Fitting an antibody to a polar patch on TNF receptor superfamily member 11b

A surface made mostly of loops poses an awkward chemical problem. Its charged side chains and exposed backbone groups are comfortable in water, and a binder must replace that water with well-placed partners. This site on TNF receptor superfamily member 11b is such a surface, with a little aromatic and aliphatic character mixed in.

The target sequence: LNNTTCCQTLVILYEASLSWAFQQQAEQPTYQHRDPATSAFLTCNQCPPGTAVKRHCTADMPTECQPCPDRHFAENWHWGEKCQYCTSVCKERQLVKQQCNSTHDQLCECAPGFHLVIEFCIAHKACSPGYGVVFSPSPALCFLAVRGYQGF

The starting antibody Fv: VH: QVQLVESGGGSVQPGRSLRLSCEASGFTFSKGYMHWVRQPPGKGLEWVSSINKDGSTTAYADSVKGRFTISRDNARNSLYLQMNSLRLEDTAFYYCAKEKEEEGNEPGPLDYWGQGTLVTVSS VL: QSVLTQPPSASGTPGQRVTISCSGSSSNIGLDLVYWYQQLPGTAPKLLIYRVNKRASGVPDRFSGSRSGTSASLAISGLRSEDEADYYCAAHDFSLDGHLVFGTGTKVTVL

The predicted pose of the binder on its target:
Amino acid sequence: LNNTTCCQTLVILYEASLSWAFQQQAEQPTYQHRDPATSAFLTCNQCPPGTAVKRHCTADMPTECQPCPDRHFAENWHWGEKCQYCTSVCKERQLVKQQCNSTHDQLCECAPGFHLVIEFCIAHKACSPGYGVVFSPSPALCFLAVRGYQGF
Amino acid sequence: QVQLVESGGGSVQPGRSLRLSCEASGFTFSKGYMHWVRQPPGKGLEWVSSINKDGSTTAYADSVKGRFTISRDNARNSLYLQMNSLRLEDTAFYYCAKEKEEEGNEPGPLDYWGQGTLVTVSS
Amino acid sequence: QSVLTQPPSASGTPGQRVTISCSGSSSNIGLDLVYWYQQLPGTAPKLLIYRVNKRASGVPDRFSGSRSGTSASLAISGLRSEDEADYYCAAHDFSLDGHLVFGTGTKVTVL
């Protein structure tokens, strides 16, 4: 047996594997689960985004996760048995920026020619020649457009 | 155009099984969410089951969960409803319906319906 | 299973305006995924209105839809004898995994 180089390499790989595994377990969120068969309380790993609990952990088996169904998502680690149904619907003045997938609800953006004010898409205000739009705490106003114009 | 034709209805005693079929044409069947909706004679509409485009996600009304199984065969443009352990309250017209395709895979209305097939469960 | 509440009947004479209410909740009618169906006697339902107020292809503009809070309404202006039918509202209910729920139905009679 070549113990000098081989053993050092195996120890390094083993320690890196343990560190990676330990970091993953130590950083993974957990939850408390009462095993219905034994009434024992167990510390289970949560399911990652895009999945939900298929089977809670037991003394012998870790949490089993399953992918979110179609039209469902989970943005965060959780221990629910269901994913959230996608409820975001793009309105008439919006376009789909990103479709609903397993980790996010649908995201919408304003169509060309519109901009976001709070939660509504508002048409760009047309200004007379030589004027530009300034957005401020008040409704959008037209100001004389000049080189080097600086908004407030 | 779009056409949905149900078949497989009939009279059965409680506890028996039936299998409904729906043959689809006039649209790309594999891109449509499909549904079964029932209507007891003289009564209102009740959603029964839904299936997504490739059949990987199914859903059922609580009244039929565990007894009914929705499935589809996209190669044959066919939708199925296997109905086991039939009860008196399952007596209804059963409609096959297509969900309208919306932007972004959003849920849509049922824009096309078959003419229905009658299932009668009686002693 | 959840259901949307409609009046059981409504009536009018030819040319009148008839409205049908549909009462639900924030998880269904309170969203924009609200639909209306017409069912003529002995036939399958036919889509009239979707997304609250959009008419399906081929539906006359005398049919219109609206929503206020958790209540939706279908209006039929210029009532005609061929409008005599059952009318159902429907919506996806997000408290029920987005499953479709139907209203109790309204029979419209043309006098």
């Amino acid at each position: 047996l070549n113990n000098t180089t081989c053993c050092q390499t195996l120890v390094i790989l083993y320690e890196a594997s343990l560190s990676w595994a330990f970091q993953q377990q130590a950083e993974q969120p957990t939850y408390q689960h009462r095993d219905p068969a034994t009434s024992a309380f167990l510390t289970c790993n949560q399911c990652p985004p895009g999945t939900a609990v298929k089977r809670h952990c037991t003394a012998d088996m870790p949490t089993e996760c399953q992918p979110c169904p179609d039209r469902h998502f989970a943005e965060n680690w959780h221990w629910g048995e269901k994913c959230q149904y996608c409820t975001s619907v793009c309105k008439e003045r919006q376009l789909v920026k990103q479709q609903c997938n397993s980790t996010h609800d649908q995201l919408c953006e304003c169509a060309p020619g519109f901009h976001l004010v709070i939660e509504f898409c508002i048409a760009h205000k047309a200004c007379s020649p030589g004027y530009g739009v300034v957005f401020s705490p008040s409704p959008a106003l037209c100001f004389l457009a000049v080189r080097g114009y600086q908004g407030f | 155009q779009v056409q949905l034709v149900e078949s497989g209805g009939g009279s059965v005693q409680p506890g028996r099984s039936l299998r409904l079929s729906c043959e689809a044409s006039g649209f790309t069947f594999s891109k449509g969410y499909m549904h079964w909706v029932r209507q007891p004679p003289g009564k209102g509409l009740e959603w029964v089951s839904s299936i997504n485009k490739d059949g990987s996600t199914t859903a059922y009304a609580d009244s039929v969960k565990g007894r009914f199984t929705i499935s589809r065969d996209n190669a044959r443009n066919s939708l199925y409803l296997q109905m086991n352990s039939l009860r008196l309250e399952d007596t209804a017209f059963y409609y096959c319906a297509k969900e309208k395709e919306e932007e972004g895979n959003e849920p849509g209305p049922l824009d096309y319906w078959g003419q229905g097939t009658l299932v009668t469960v009686s002693s | 299973q959840s259901v949307l509440t409609q009046p059981p009947s409504a009536s009018g004479t030819p040319g009148q305006r008839v409205t049908i209410s549909c009462s639900g909740s924030s998880s269904n009618i309170g969203l924009d995924l609200v639909y209306w169906y017409q069912q003529l006697p002995g036939t399958a339902p036919k889509l009239l209105i979707y997304r609250v107020n959009k008419r399906a292809s081929g539906v006359p503009d005398r049919f219109s839809g609206s929503r206020s809070g958790t209540s939706a309404s279908l209006a039929i202006s210029g009532l005609r004898s061929e409008d005599e039918a059952d009318y159902y509202c429907a919506a996806h209910d997000f408290s029920l995994d987005g499953h479709l729920v139907f209203g109790t139905g309204t029979k419209v009679t043309v006098l």

HC and LC mark the antibody's heavy and light chains, and numbering runs sequentially along each chain. All structures and binding changes here come from computer prediction, with no laboratory measurement. Each trial mutates the best design so far, the baseline, and is compared with it.

The first trial is HC N105D, in CDR-H3. The asparagine hydrogen bonds to target D70, and its backbone to target R71. With the aspartate in place, the target is predicted to be engaged less well. No reliable pose emerges, but swapping a hydrogen bond donor for a negative charge beside D70 plausibly causes repulsion.

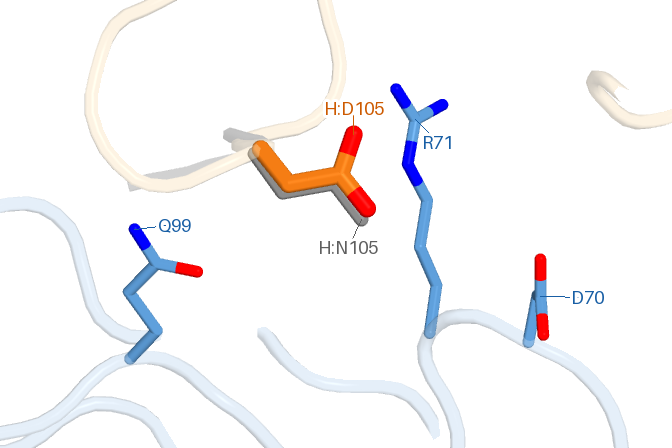
HC N105D near target D70, R71 and Q99, with the old side chain in gray, the new one in orange and the target in blue. Each close-up shows one of several predicted models, with close polar atoms joined by dashes; the text goes by what most predictions agree on, which may be fewer bonds.

HC E99D shortens the CDR-H3 glutamate that forms a salt bridge with target R71. Applied to the baseline, it yields a looser predicted binder. The pose is again uncertain. Aspartate keeps the charge, so the likely problem is reach.

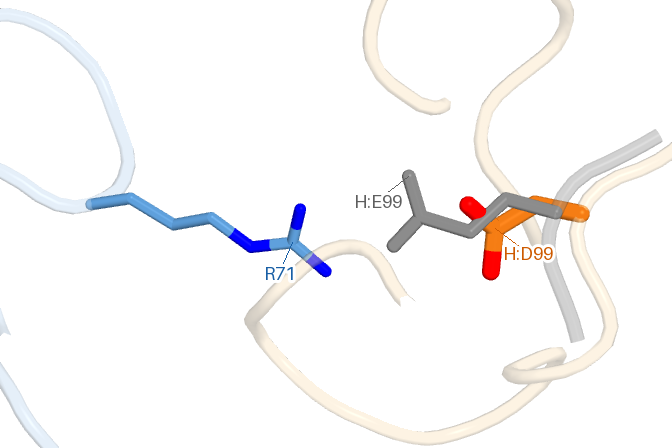
HC E99D beside target R71, with the variant laid onto the earlier pose.

HC E106D makes the same substitution further along the loop. This glutamate lies against target V89 and hydrogen bonds to target Q106 and the C90 backbone, while its own backbone bonds to R71. What the mutation does to predicted binding is strengthen it, and it joins the baseline. The aspartate keeps the R71 and Q106 bonds but gives up V89 and C90. The pose shifts, bringing HC Y33 against target D70, LC L31 against target T87, and LC D97 into a salt bridge with target K82. The shorter side chain may let the whole antibody seat better.

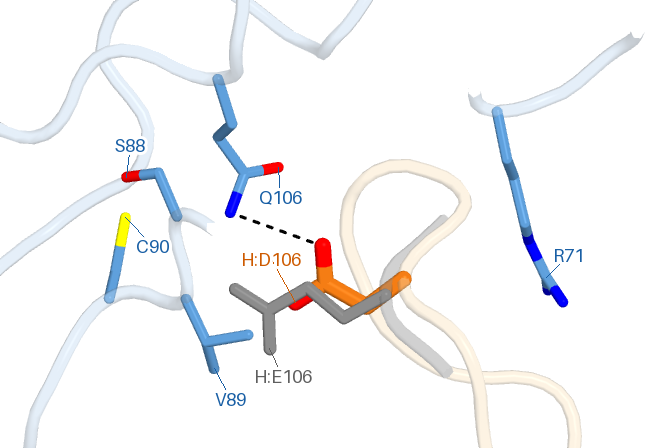
HC E106D with target R71, S88, V89, C90 and Q106.

LC F94S removes a CDR-L3 ring that rests on target Y85 and T87. The mutant shows enhanced binding in the model and is carried forward. Serine only grazes those residues, so the contacts do not explain the gain. Perhaps the ring crowds this spot.

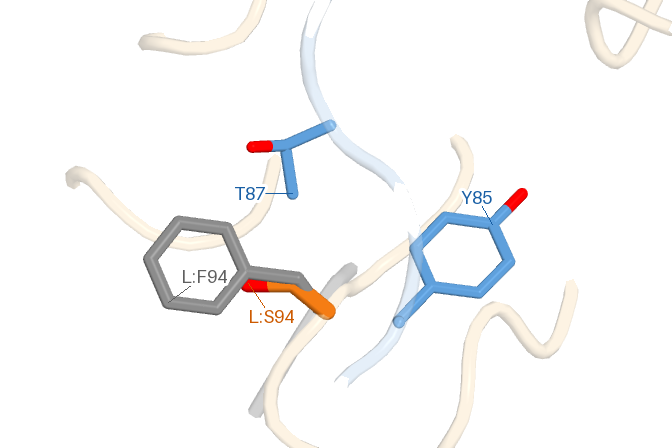
LC F94S beside target Y85 and T87.

LC D97N neutralizes the CDR-L3 aspartate that packs and pairs with target K82 and bonds through its backbone to target H72. Binding under this mutation is predicted to be impaired. Only the backbone bond survives, which suggests that the hold on K82 is useful.

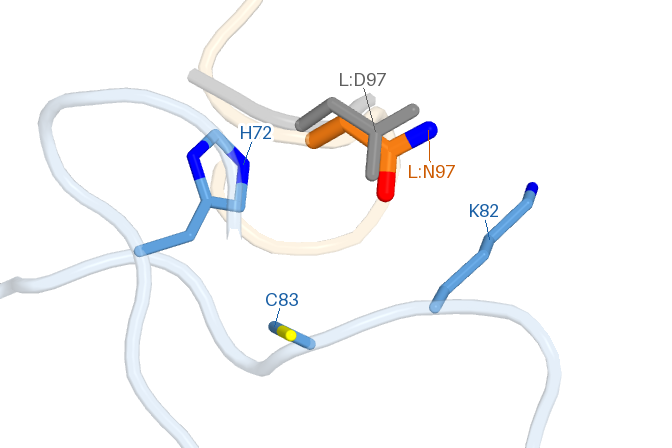
LC D97N with target H72, K82 and C83.

The next trial is HC G104H + LC D97Y. The CDR-H3 glycine hardly reaches target Q99, C100 and Q106, while the aspartate holds K82 and H72 as before. With both mutations in place, the model has the target engaged better, and the pair enters the baseline. The histidine packs against target V96 and Q99 and hydrogen bonds to Q99. The tyrosine loses the salt bridge but keeps the K82 packing and H72 bond. Elsewhere, HC Y33 gains a hydrogen bond to target R71, HC D106 meets target V89, and framework HC K65 comes near the like-charged target K82. Added contact surface probably helps, though this trial cannot divide the credit.

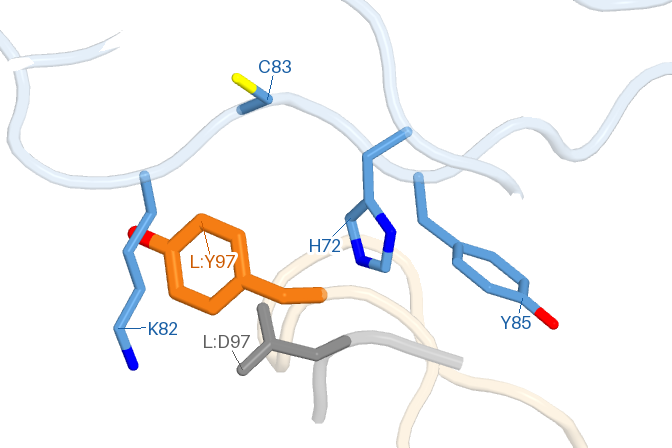
LC D97Y with target H72, K82, C83 and Y85.

LC H92Y replaces a CDR-L3 histidine that sits against target Y85. It yields a predicted binder about equivalent to the baseline and is not kept. Tyrosine makes the same contact, so either ring seems to serve.

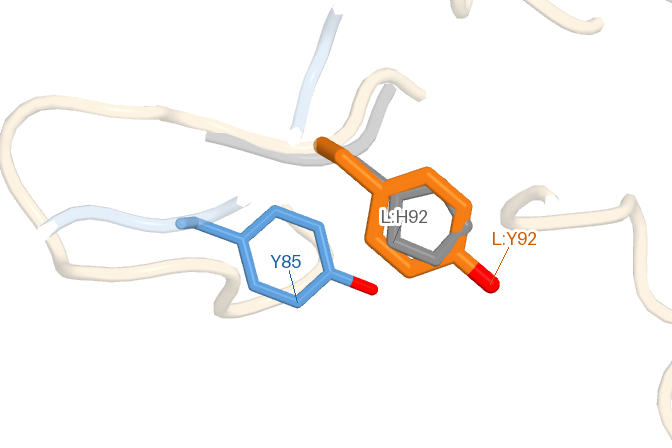
LC H92Y beside target Y85.

HC E101Q removes a charge from a CDR-H3 position with no stable target contact. What it does to computed binding is leave it roughly as is, and the baseline stands. Glutamine finds no partner either. The bond from HC Y33 to target R71 disappears, apparently at little cost.

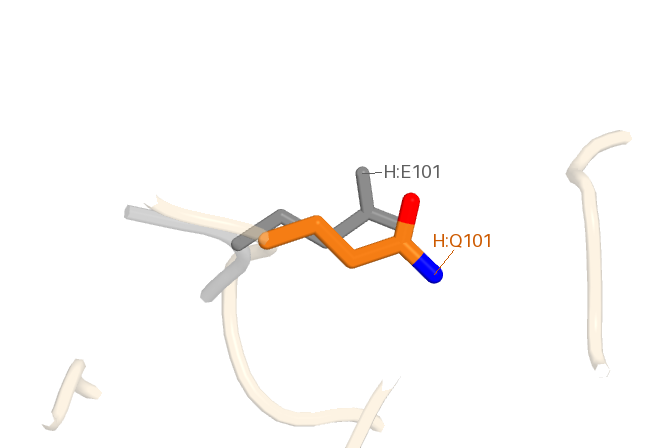
HC E101Q, with no target residue close enough to draw.

LC V34L + LC H92Y pairs a change at a CDR-L1 valine, which has no lasting hold on the target, with the ring swap beside target Y85. The double mutant's predicted binding is essentially preserved, and it is set aside. Leucine stays out of the interface and tyrosine rests on Y85, leaving the contacts much as they were.

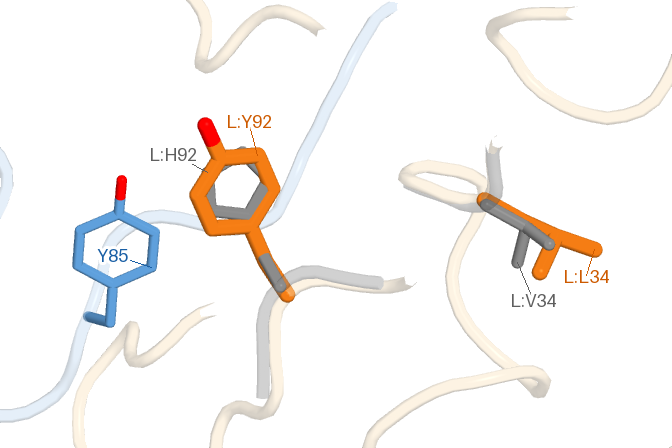
LC V34L + LC H92Y with target Y85.

HC E101Q + LC V34L combines the mutations at the positions lacking steady contact. Binding under this pair is computed to be about the same, so the baseline is unchanged. Neither new side chain engages the target, and the HC Y33 bond to target R71 again drops out without evident penalty.

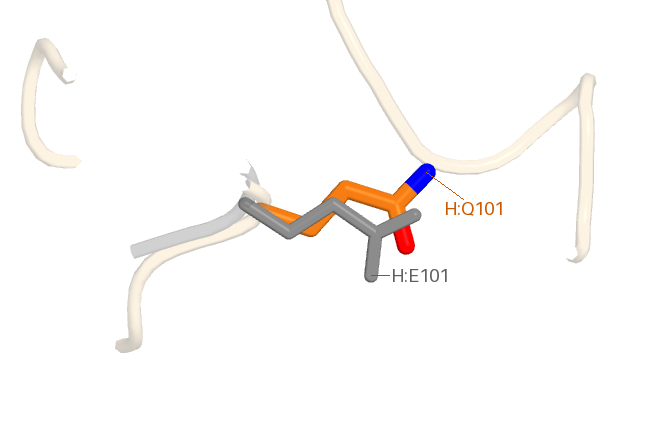
HC E101Q, with no target residue within drawing range.

LC Y97N replaces the tyrosine that lies on target K82 and bonds through its backbone to H72. With asparagine here, the target is expected to be held less well. Both contacts persist, although HC Y33 loses its R71 bond. Asparagine now trails both aspartate and tyrosine, perhaps because it offers the lysine neither an opposite charge nor a broad ring face.

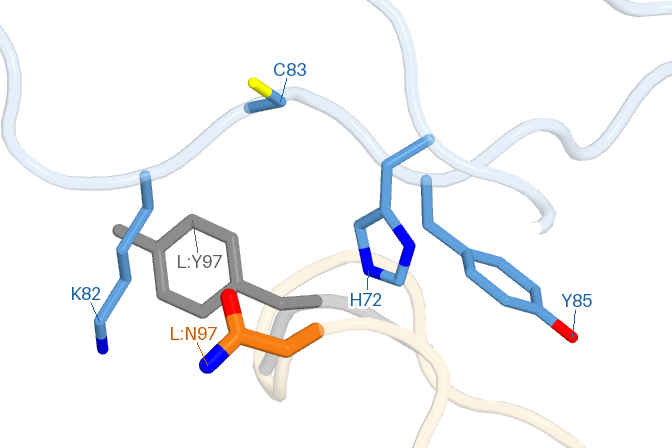
LC Y97N with target H72, K82, C83 and Y85.

HC N52K + LC L33V changes a CDR-H2 asparagine that hydrogen bonds to target D70 and a CDR-L1 leucine that covers target T87 and V89. The pair yields a far looser predicted binder. Lysine forms a salt bridge with D70, but HC T57 loses its bond to the D70 backbone, HC Y33 loses its R71 bond, and HC P107 leaves R71 while picking up V89. Valine keeps V89 but not T87. The long lysine may disturb the fit around D70, or the smaller valine may leave a gap; the two cannot be separated here.

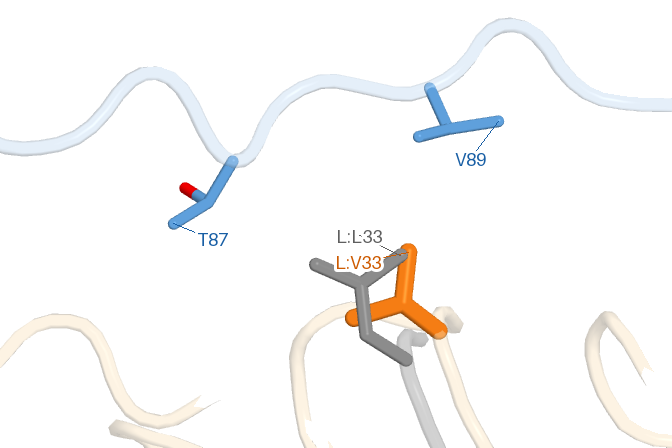
LC L33V beside target T87 and V89.

HC P107N replaces the CDR-H3 proline that nestles against target R71 and Y85. What it does to modelled binding is weaken it. Asparagine still packs on Y85 and adds hydrogen bonds to R71, Y85 and the C86 backbone. However, HC D106 leaves target V89, LC R51 loses its bond to the target C90 backbone, and the HC Y33 bond to R71 goes. Proline's rigidity may support the surrounding contacts in a way that extra hydrogen bonds cannot repay.

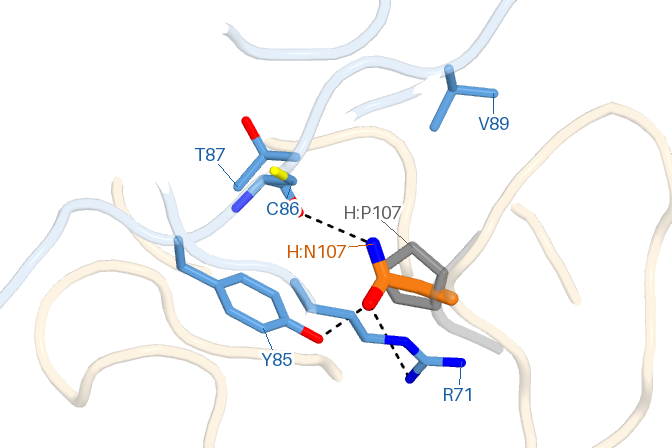
HC P107N with target R71, Y85, C86, T87 and V89.

HC D106T + LC Y97D alters the aspartate that touches target R71, V89 and Q106, along with the tyrosine at target K82 and H72. This mutant shows diminished predicted binding. The K82 salt bridge returns and HC K65 moves away from that lysine, but threonine keeps only the backbone bond to R71. LC L33 also slips off target T87, and HC Y33 loses its R71 bond. Losing the Q106 bond may matter, though either mutation could be responsible.

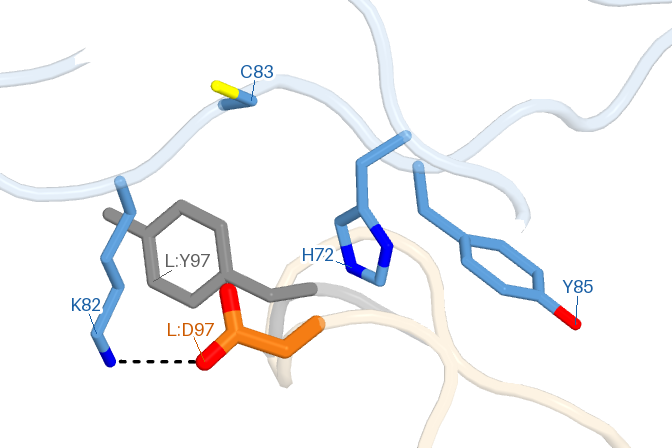
LC Y97D with target H72, K82, C83 and Y85.

HC H104Q replaces the histidine that packs against target V96 and Q99 and hydrogen bonds to Q99. Binding under this mutation is predicted to be severely impaired. Glutamine turns up against target P69, H72 and K82, a different part of the site, and the HC Y33 bond to R71 is lost. The histidine ring probably anchors the pose in a way that a flexible amide cannot.

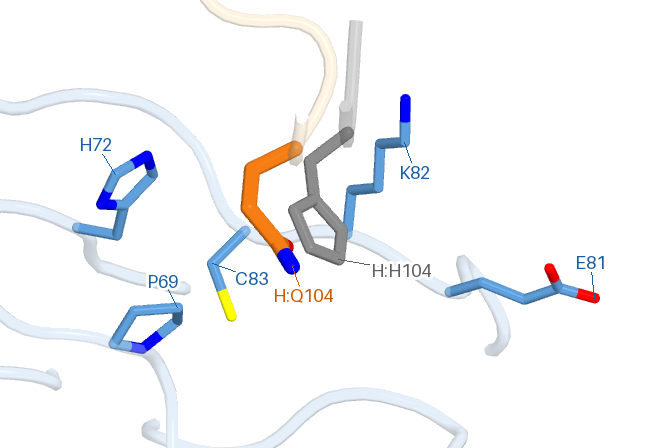
HC H104Q with target P69, H72, E81, K82 and C83, showing the old binder laid onto the new pose.

The best design overall carries HC G104H + HC E106D + LC F94S + LC D97Y. It is predicted to bind far better than the starting antibody, with a confidently modelled interface.

Its sequence: VH: QVQLVESGGGSVQPGRSLRLSCEASGFTFSKGYMHWVRQPPGKGLEWVSSINKDGSTTAYADSVKGRFTISRDNARNSLYLQMNSLRLEDTAFYYCAKEKEEEHNDPGPLDYWGQGTLVTVSS VL: QSVLTQPPSASGTPGQRVTISCSGSSSNIGLDLVYWYQQLPGTAPKLLIYRVNKRASGVPDRFSGSRSGTSASLAISGLRSEDEADYYCAAHDSSLYGHLVFGTGTKVTVL

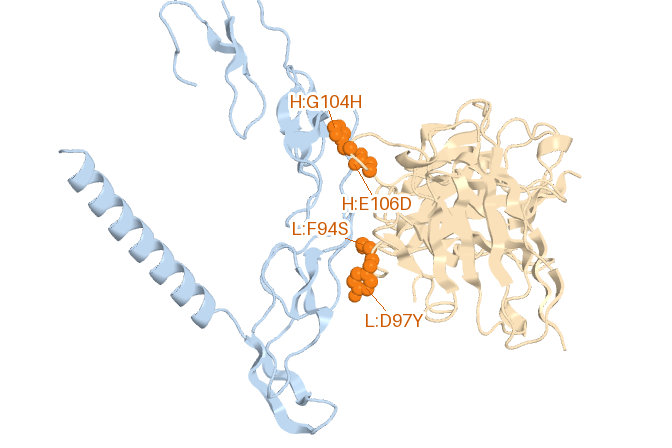
The whole final complex, with the target in pale blue, the binder in pale orange and the mutated side chains as orange spheres.

The predictions favor a precise polar fit around target D70 and R71: neutral hydrogen bonding partners at HC Y33, N52, T57 and N105, a full-length glutamate at HC 99, and proline at HC 107. They favor histidine at HC 104 against target V96 and Q99, and a short aspartate at HC 106 facing target Q106. Target K82 takes tyrosine or aspartate at LC 97 better than asparagine. Around target Y85, T87 and V89, the preferred design has a small serine at LC 94, a ring at LC 92 and leucines at LC 31 and 33, with LC R51 reaching the target C90 backbone.

The models argue against an acid at HC 105, a shorter one at HC 99, glutamine at HC 104 and phenylalanine at LC 94. The changes tried at HC 101 and LC 34 offer nothing, and a new salt bridge or hydrogen bond is a poor bargain in these predictions when neighboring contacts are lost along the way.